Scientist: The target is a pyridoxamine 5'-phosphate oxidase family protein from a Chloroflexota bacterium.

Target sequence: MSNRLATAKNIWVATVRPDGRPHLAPVWFVTANGHWYFVTDPKSVKARNLHSNSRMALSLEDGNDPLVVEGEASPVQPSVEVIRLFKEKYDWDITTDTQYSKVYEVRVSRHLMGKE

Starting antibody Fv: VH: EVQLQESGPSLVKPSQTLSLTCSVTGVKISNQSVNWIRKFPGNKFEYMGYISSFANLYYNPSLKSRISFTRDTSKNQFYLKLNSVTTEDTATYYCAIPRQAIWGAGTTVTVSS VL: DVVMTQSPVSLPVSLGDQASISCRSSQSLSESDFYNNLHWFLQKPGQSPKLLIYKAQNLFSGVPDRFSGSGSGTDFTFKISRVEAEDLGVYFCFQTAFSGYTFGGGTKLEIK

Structure prediction before any mutation:
């Protein structure tokens, strides 16, 4: 069984603005030990939304083979394994990126659609 | 090896539009965000903004009414336009790719009548 | 805008000396209790800026270990333990903690 999470380029991340309006944006991601990780600009709309409301949802891109989960995103210092996975998947050393510097760990609470 | 090269006119007259190109080799720009930065005479740097790998935009509020960023992924190029230039826009203009920790060498633009 | 105040403006040294550069921000650059979004780069005449230290204290790949960074919040220091001829140029700090990233005014490292 191929691990589509290792090869999928993007996820779409749904967050909620302070006034309740939805926001949806794509990010690069990795998964490790049952958690999802993405990195964003600390001043992005999604980062500001998650500061006020950590609840979120994410989805892979293909609606014909969907994967949709709900969870909570918390800022973390990435482990060596997470750093390695981003380097492997995207040729990207996330530790030296001065713009995309905020790492989120998503702890999944529900699988809404699809299988990994 | 990843390389960035800025290009465009070295002299622009006041009130005209400055157009610059950042040409990228060694990576596909569909996977990159680009920052635009300029350096004024006297070593003063100003961050102009970015265009992300997903084509999201940020413009420095001081420039927002005059500036736009675009890209052409088929040519592997990023573009900057700055409208209604004045002599205060005289600077060396840089593009930089954060995920590669690399800047271009810069292109110097003089705004003079 | 976050004001970055860098000192000294000019730093004359002899080869082998220690060099120390200060960068102060008008607002805290701390991020989520983990790190500070303050960075140091060098620009030599006619060359691209080159990143040296990221997130206040971390040495960029390929940068000699005679370079170091320290500090947190609003006060940051960059040091060269033994200046070599290749280190001459203008050093800048910059912050990425806030939209509209801002830069220090530069410190020219030059031979006495």

Colleague: Every structure and outcome here is computed, not measured.

Scientist: Numbering each chain sequentially, the first step pairs heavy-chain Phe54Ser with light-chain Tyr35Gln. The CDR-H2 phenylalanine rests against target Asn10, Pro26 and Val27, and the CDR-L1 tyrosine hydrogen-bonds to the backbone of target Ser101. What happens?

Colleague: The modelled interface deteriorates, so the starting design remains the current lead. No reliable pose emerges. Losing either aromatic ring could be responsible.

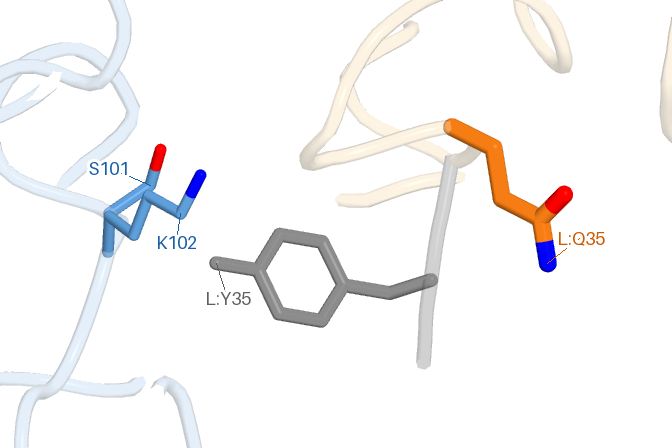
Light-chain Tyr35Gln is overlaid on the earlier pose, with the old side chain gray, the new one orange and target Ser101 and Lys102 blue. Each close-up shows one of several predicted models, with close polar atoms joined by dashes; the text goes by what most predictions agree on, which may be fewer bonds.

Scientist: What about heavy-chain Arg99Gly with light-chain Thr96Gly? The CDR-H3 arginine lies against target Trp28 and Trp92, while the CDR-L3 threonine touches target Thr98 and hydrogen-bonds to its backbone.

Colleague: The modelled interface improves, and both substitutions carry forward. Heavy-chain Gly99 only grazes target Trp92 and Asp97, and the light-chain Gly96 backbone bonds to target Lys43. Heavy-chain Ser33 switches its hydrogen bond from target Tyr100 to Gln99, and light-chain Phe94 reaches target Thr98. Removing bulk may let the loops settle closer, though neither glycine can be credited alone.

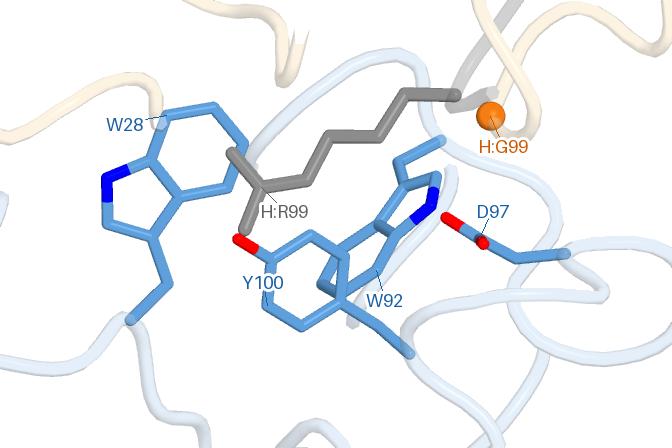
Heavy-chain Arg99Gly is shown with target Trp28, Trp92, Asp97 and Tyr100.

Scientist: Take heavy-chain Tyr50Phe with light-chain Tyr35Phe. Tyr50, in CDR-H2, leans on target Gln99, and Tyr35 touches target Ser101 and bonds to its backbone.

Colleague: The modelled interface deteriorates sharply, and the pair is dropped. The binder cannot be placed with confidence. Both rings survive, so at least one hydroxyl probably matters.

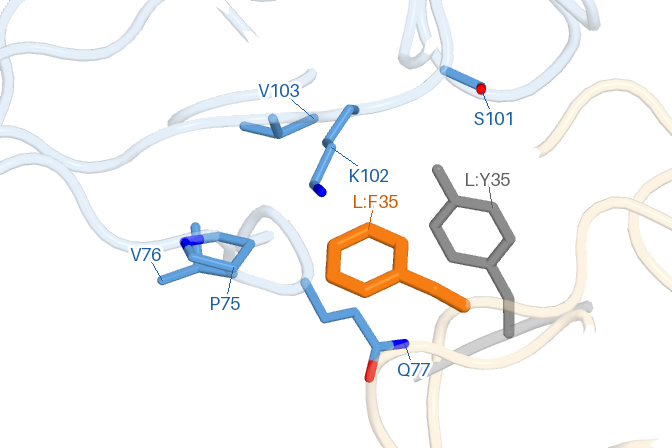
Light-chain Tyr35Phe appears with target Pro75, Gln77, Ser101 and Lys102.

Scientist: And heavy-chain Tyr50Pro alone, replacing that ring beside target Gln99?

Colleague: Again the modelled interface deteriorates greatly, so tyrosine stays. There is no dependable pose. Proline removes both ring and hydroxyl and may distort the backbone.

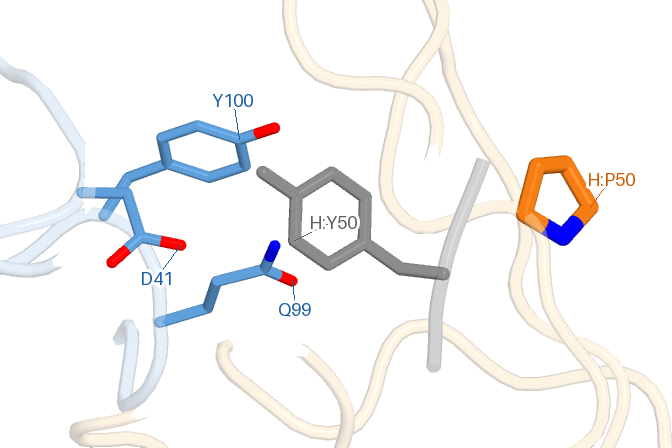
Heavy-chain Tyr50Pro is drawn with target Asp41, Gln99 and Tyr100.

Scientist: Next come heavy-chain Ser53Met in CDR-H2 and light-chain Ser99Tyr in CDR-L3. The serines just brush target Trp28 and Lys43, respectively.

Colleague: With these the modelled interface improves, and both join the current lead. The methionine nestles against target Trp28 and Tyr100, and the tyrosine lies along target Lys43, although light-chain Ser32 loses a contact with target Pro75. The larger side chains plausibly fill space the serines leave empty, but their contributions cannot be separated.

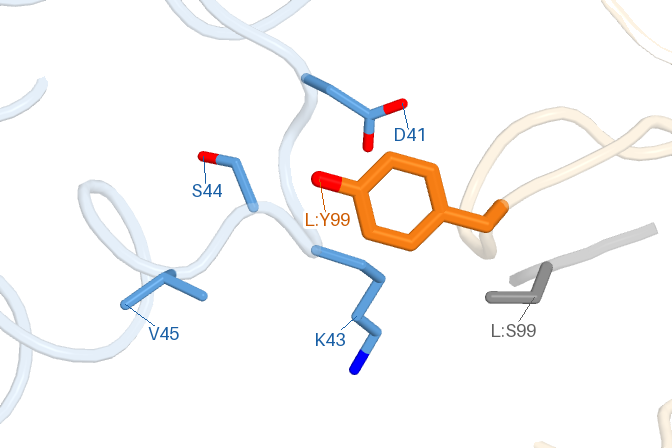
Light-chain Ser99Tyr is shown near target Asp41 and Lys43, with the old binder overlaid on the new pose.

Scientist: How about heavy-chain Phe54Lys with light-chain Phe34Asn? Phe54 covers target Asn10, Pro26, Val27 and Trp28, and Phe34, in CDR-L1, covers target Pro75, Val76 and Gln77.

Colleague: The modelled interface deteriorates badly, and both phenylalanines stay. No trustworthy pose is found. These patches are largely nonpolar and probably suit rings better than charged or polar groups.

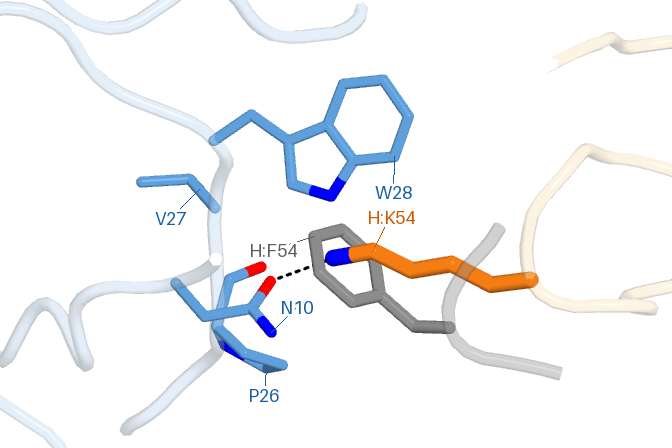
Heavy-chain Phe54Lys appears with target Asn10, Pro26, Val27 and Trp28.

Scientist: What does light-chain His39Ser do? This CDR-L1 histidine presses against target Thr98.

Colleague: The modelled interface deteriorates, so histidine is kept. Serine hardly reaches target Thr98, and light-chain Tyr101 and Lys55 lose their hydrogen bonds to target Thr98 and Thr95, respectively. CDR-H3 gains backbone bonds to target Asp93 and Thr96, apparently without compensating. The histidine's bulk may hold this target loop in position.

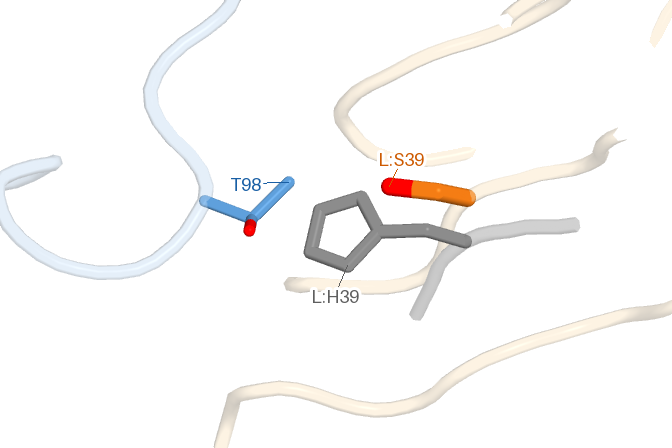
Light-chain His39Ser is shown beside target Thr98.

Scientist: And light-chain Phe98Tyr, where the CDR-L3 ring only skims target Lys43?

Colleague: The modelled interface is essentially unchanged, and the current lead stands. Tyrosine makes fuller contact with target Lys43, but that seems to add little.

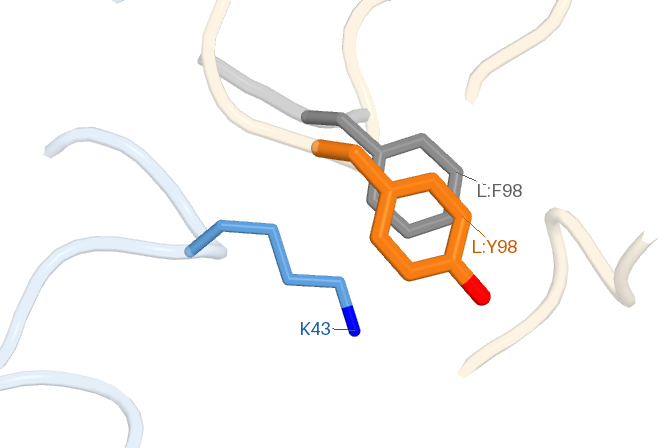
Light-chain Phe98Tyr is drawn with target Lys43.

Scientist: Does light-chain Phe98Asp differ, putting an acid in place of that ring near target Lys43?

Colleague: Here too the modelled interface holds level, and phenylalanine stays. Aspartate merely grazes target Pro42 and Lys43, forming no salt bridge. Heavy-chain Tyr50 gains a hydrogen bond to target Asp41, while heavy-chain Ser33 loses its bond to target Gln99. Position 98 looks peripheral and tolerant.

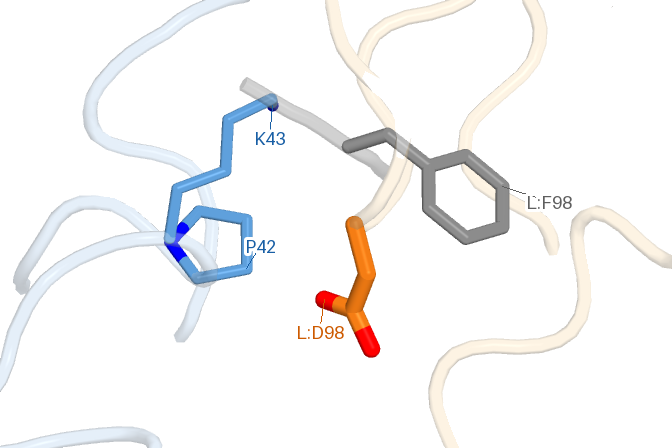
Light-chain Phe98Asp is shown near target Pro42 and Lys43, with the old binder overlaid on the new pose.

Scientist: Consider heavy-chain Gln32Leu with light-chain Tyr54Arg. The CDR-H1 glutamine has no lasting target contact, and the framework tyrosine sits against target Thr95 and Thr96.

Colleague: The modelled interface deteriorates steeply, and neither is kept. The pose becomes uncertain. A flexible, charged arginine may cover the threonines poorly, though the leucine could also disturb its own loop.

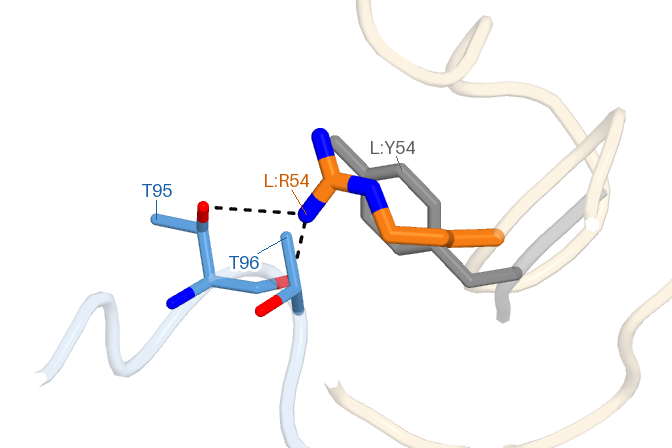
Light-chain Tyr54Arg appears with target Thr95 and Thr96.

Scientist: What of light-chain Glu31Leu with light-chain Phe94Leu? In the current lead, the CDR-L1 glutamate makes no consistent target contact, and the CDR-L3 phenylalanine touches target Thr98.

Colleague: The modelled interface deteriorates, so the pair is set aside. Leu31 reaches target Pro42, but Leu94 loses hold of the target, and light-chain Tyr101 leaves target Thr98 to bond with Asp41. Thinner contact around Thr98 is a likely cause, echoing His39Ser.

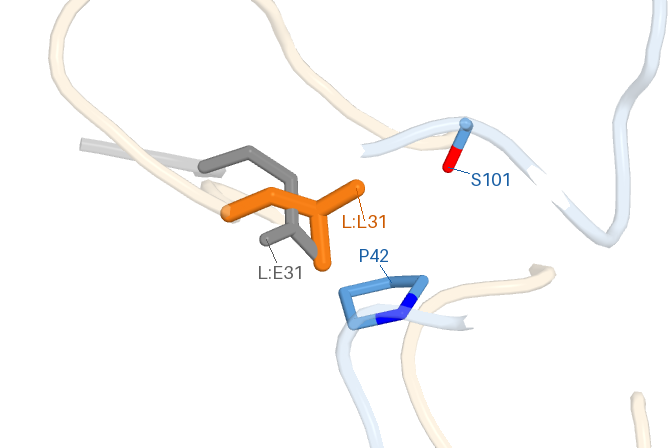
Light-chain Glu31Leu is drawn with target Pro42 and Ser101.

Scientist: Then heavy-chain Asn31Tyr? This CDR-H1 asparagine hydrogen-bonds to target Lys9 and touches target Trp28.

Colleague: The modelled interface deteriorates, and asparagine remains. Tyrosine preserves both interactions and also lies against target Lys9, so the contacts do not explain the result.

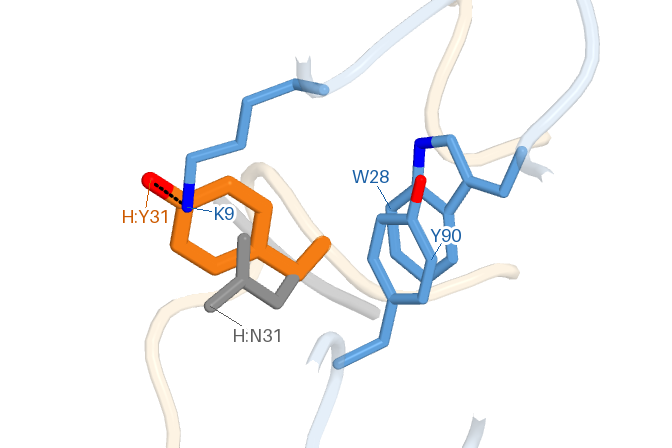
Heavy-chain Asn31Tyr is shown with target Lys9, Trp28 and Tyr90.

Scientist: And light-chain Ala97Leu? The CDR-L3 alanine makes only glancing contact with target Pro42 and Lys43.

Colleague: This time the modelled interface improves, and leucine enters the current lead. It settles against target Pro42, while light-chain Glu31 gains a hydrogen bond to target Ser101. The longer nonpolar side chain probably covers the proline ring in a way alanine cannot.

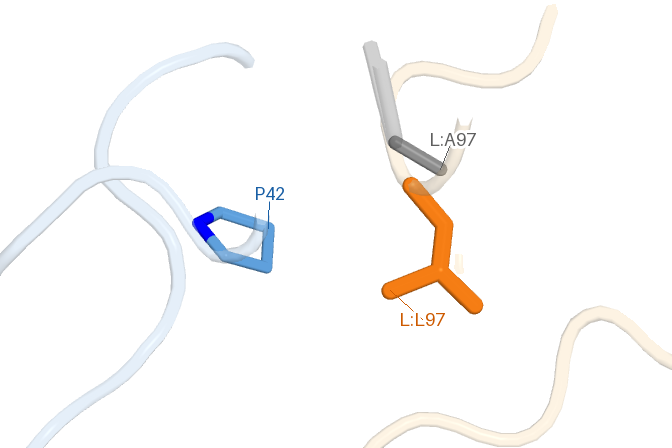
Light-chain Ala97Leu appears beside target Pro42.

Scientist: How do heavy-chain Gln100Phe and light-chain Asn37Leu fare? The CDR-H3 glutamine brushes target Asp91, and the CDR-L1 asparagine hydrogen-bonds to target Ser101.

Colleague: The modelled interface deteriorates severely, and both are discarded. No convincing pose appears. Leucine's side chain cannot make that hydrogen bond, and phenylalanine may fit poorly near the acidic residue.

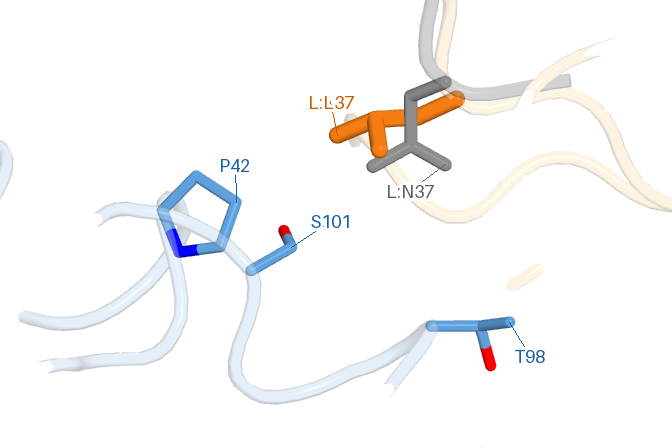
Light-chain Asn37Leu is drawn with target Pro42, Thr98 and Ser101.

Scientist: Suppose heavy-chain Gln100Phe, again replacing the glutamine near target Asp91, comes with light-chain Ser32Asp. That CDR-L1 serine now rests on target Pro75.

Colleague: The modelled interface deteriorates by a wide margin, so the current lead stays. Aspartate keeps the Pro75 contact and forms a salt bridge with target Lys102, while phenylalanine only skims target Thr98 and Gln99. Heavy-chain Ser33, Met53 and Phe54 lose their contacts with target Gln99, Tyr100 and Val27, respectively, despite some gains nearby. The new ring may shift the heavy chain, outweighing any benefit from the salt bridge.

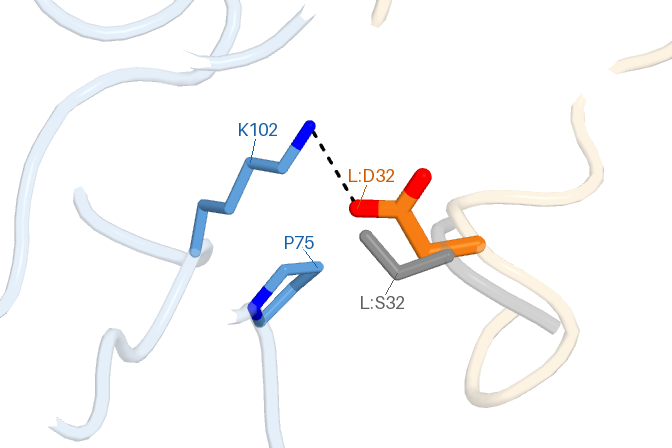
Light-chain Ser32Asp is shown with target Pro75 and Lys102.

Scientist: What about heavy-chain Gln100Phe, at that same spot by target Asp91, with light-chain Gly96Thr? The glycine's backbone bonds to target Lys43.

Colleague: The modelled interface deteriorates heavily, and neither carries forward. The pose is unresolved. Restoring threonine may crowd CDR-L3, but Gln100Phe is the common suspect across these pairings, although it never appears alone.

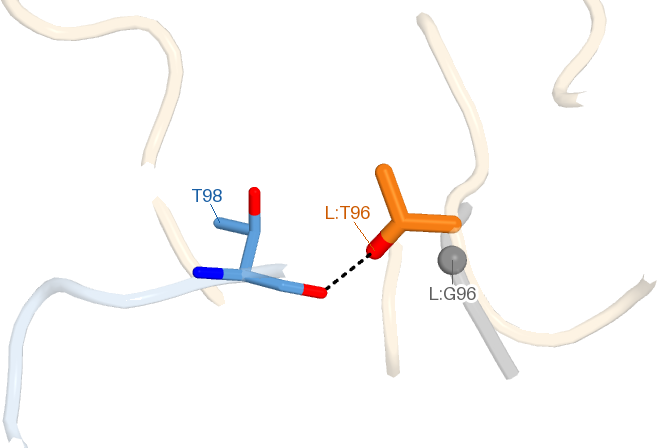
Light-chain Gly96Thr appears with target Thr98.

Scientist: Which design is best overall?

Colleague: The one with heavy-chain Ser53Met and Arg99Gly and light-chain Thr96Gly, Ala97Leu and Ser99Tyr. Its modelled interface is confidently predicted and greatly improved over the start.

Final sequence: VH: EVQLQESGPSLVKPSQTLSLTCSVTGVKISNQSVNWIRKFPGNKFEYMGYISMFANLYYNPSLKSRISFTRDTSKNQFYLKLNSVTTEDTATYYCAIPGQAIWGAGTTVTVSS VL: DVVMTQSPVSLPVSLGDQASISCRSSQSLSESDFYNNLHWFLQKPGQSPKLLIYKAQNLFSGVPDRFSGSGSGTDFTFKISRVEAEDLGVYFCFQGLFYGYTFGGGTKLEIK

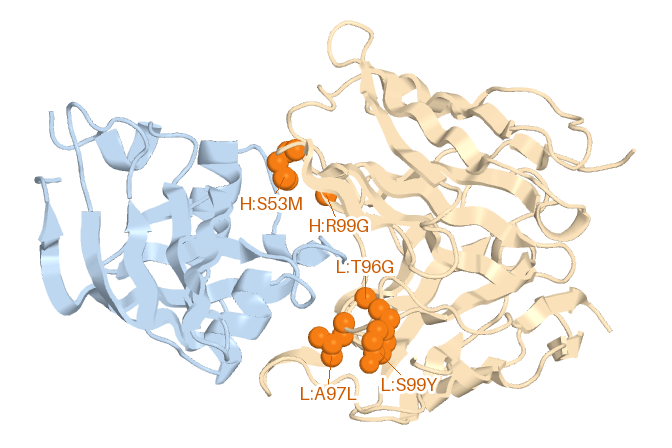
The final complex shows the target in pale blue, the binder in pale orange and side chains that differ from the start as orange spheres.

Scientist: So what does this target want from a binder?

Colleague: The predictions favor close contact along the target stretch from Thr95 to Ser101. Light-chain Tyr54 covers Thr95 and Thr96, while light-chain His39, Phe94 and Tyr101 surround Thr98. Small polar side chains supply hydrogen bonds: heavy-chain Ser33 and Asn35 to target Gln99, and light-chain Asn37 to target Ser101.

On the flanks, they favor nonpolar cover: heavy-chain Met53 and Phe54 around target Trp28, light-chain Phe34 over target Pro75 and Val76, and light-chain Leu97 on target Pro42. They also favor the glycine pair at heavy-chain 99 and light-chain 96, and keeping heavy-chain Tyr50 and light-chain Tyr35. Light-chain 98 accepts a ring or an acid.

They argue against shrinking the side chains around target Thr98, making the contacting aromatics polar or charged, and placing large rings at heavy-chain 31 or, probably, 100. Much of this rests on paired substitutions, with leucine at light-chain 97 the only gain seen in isolation.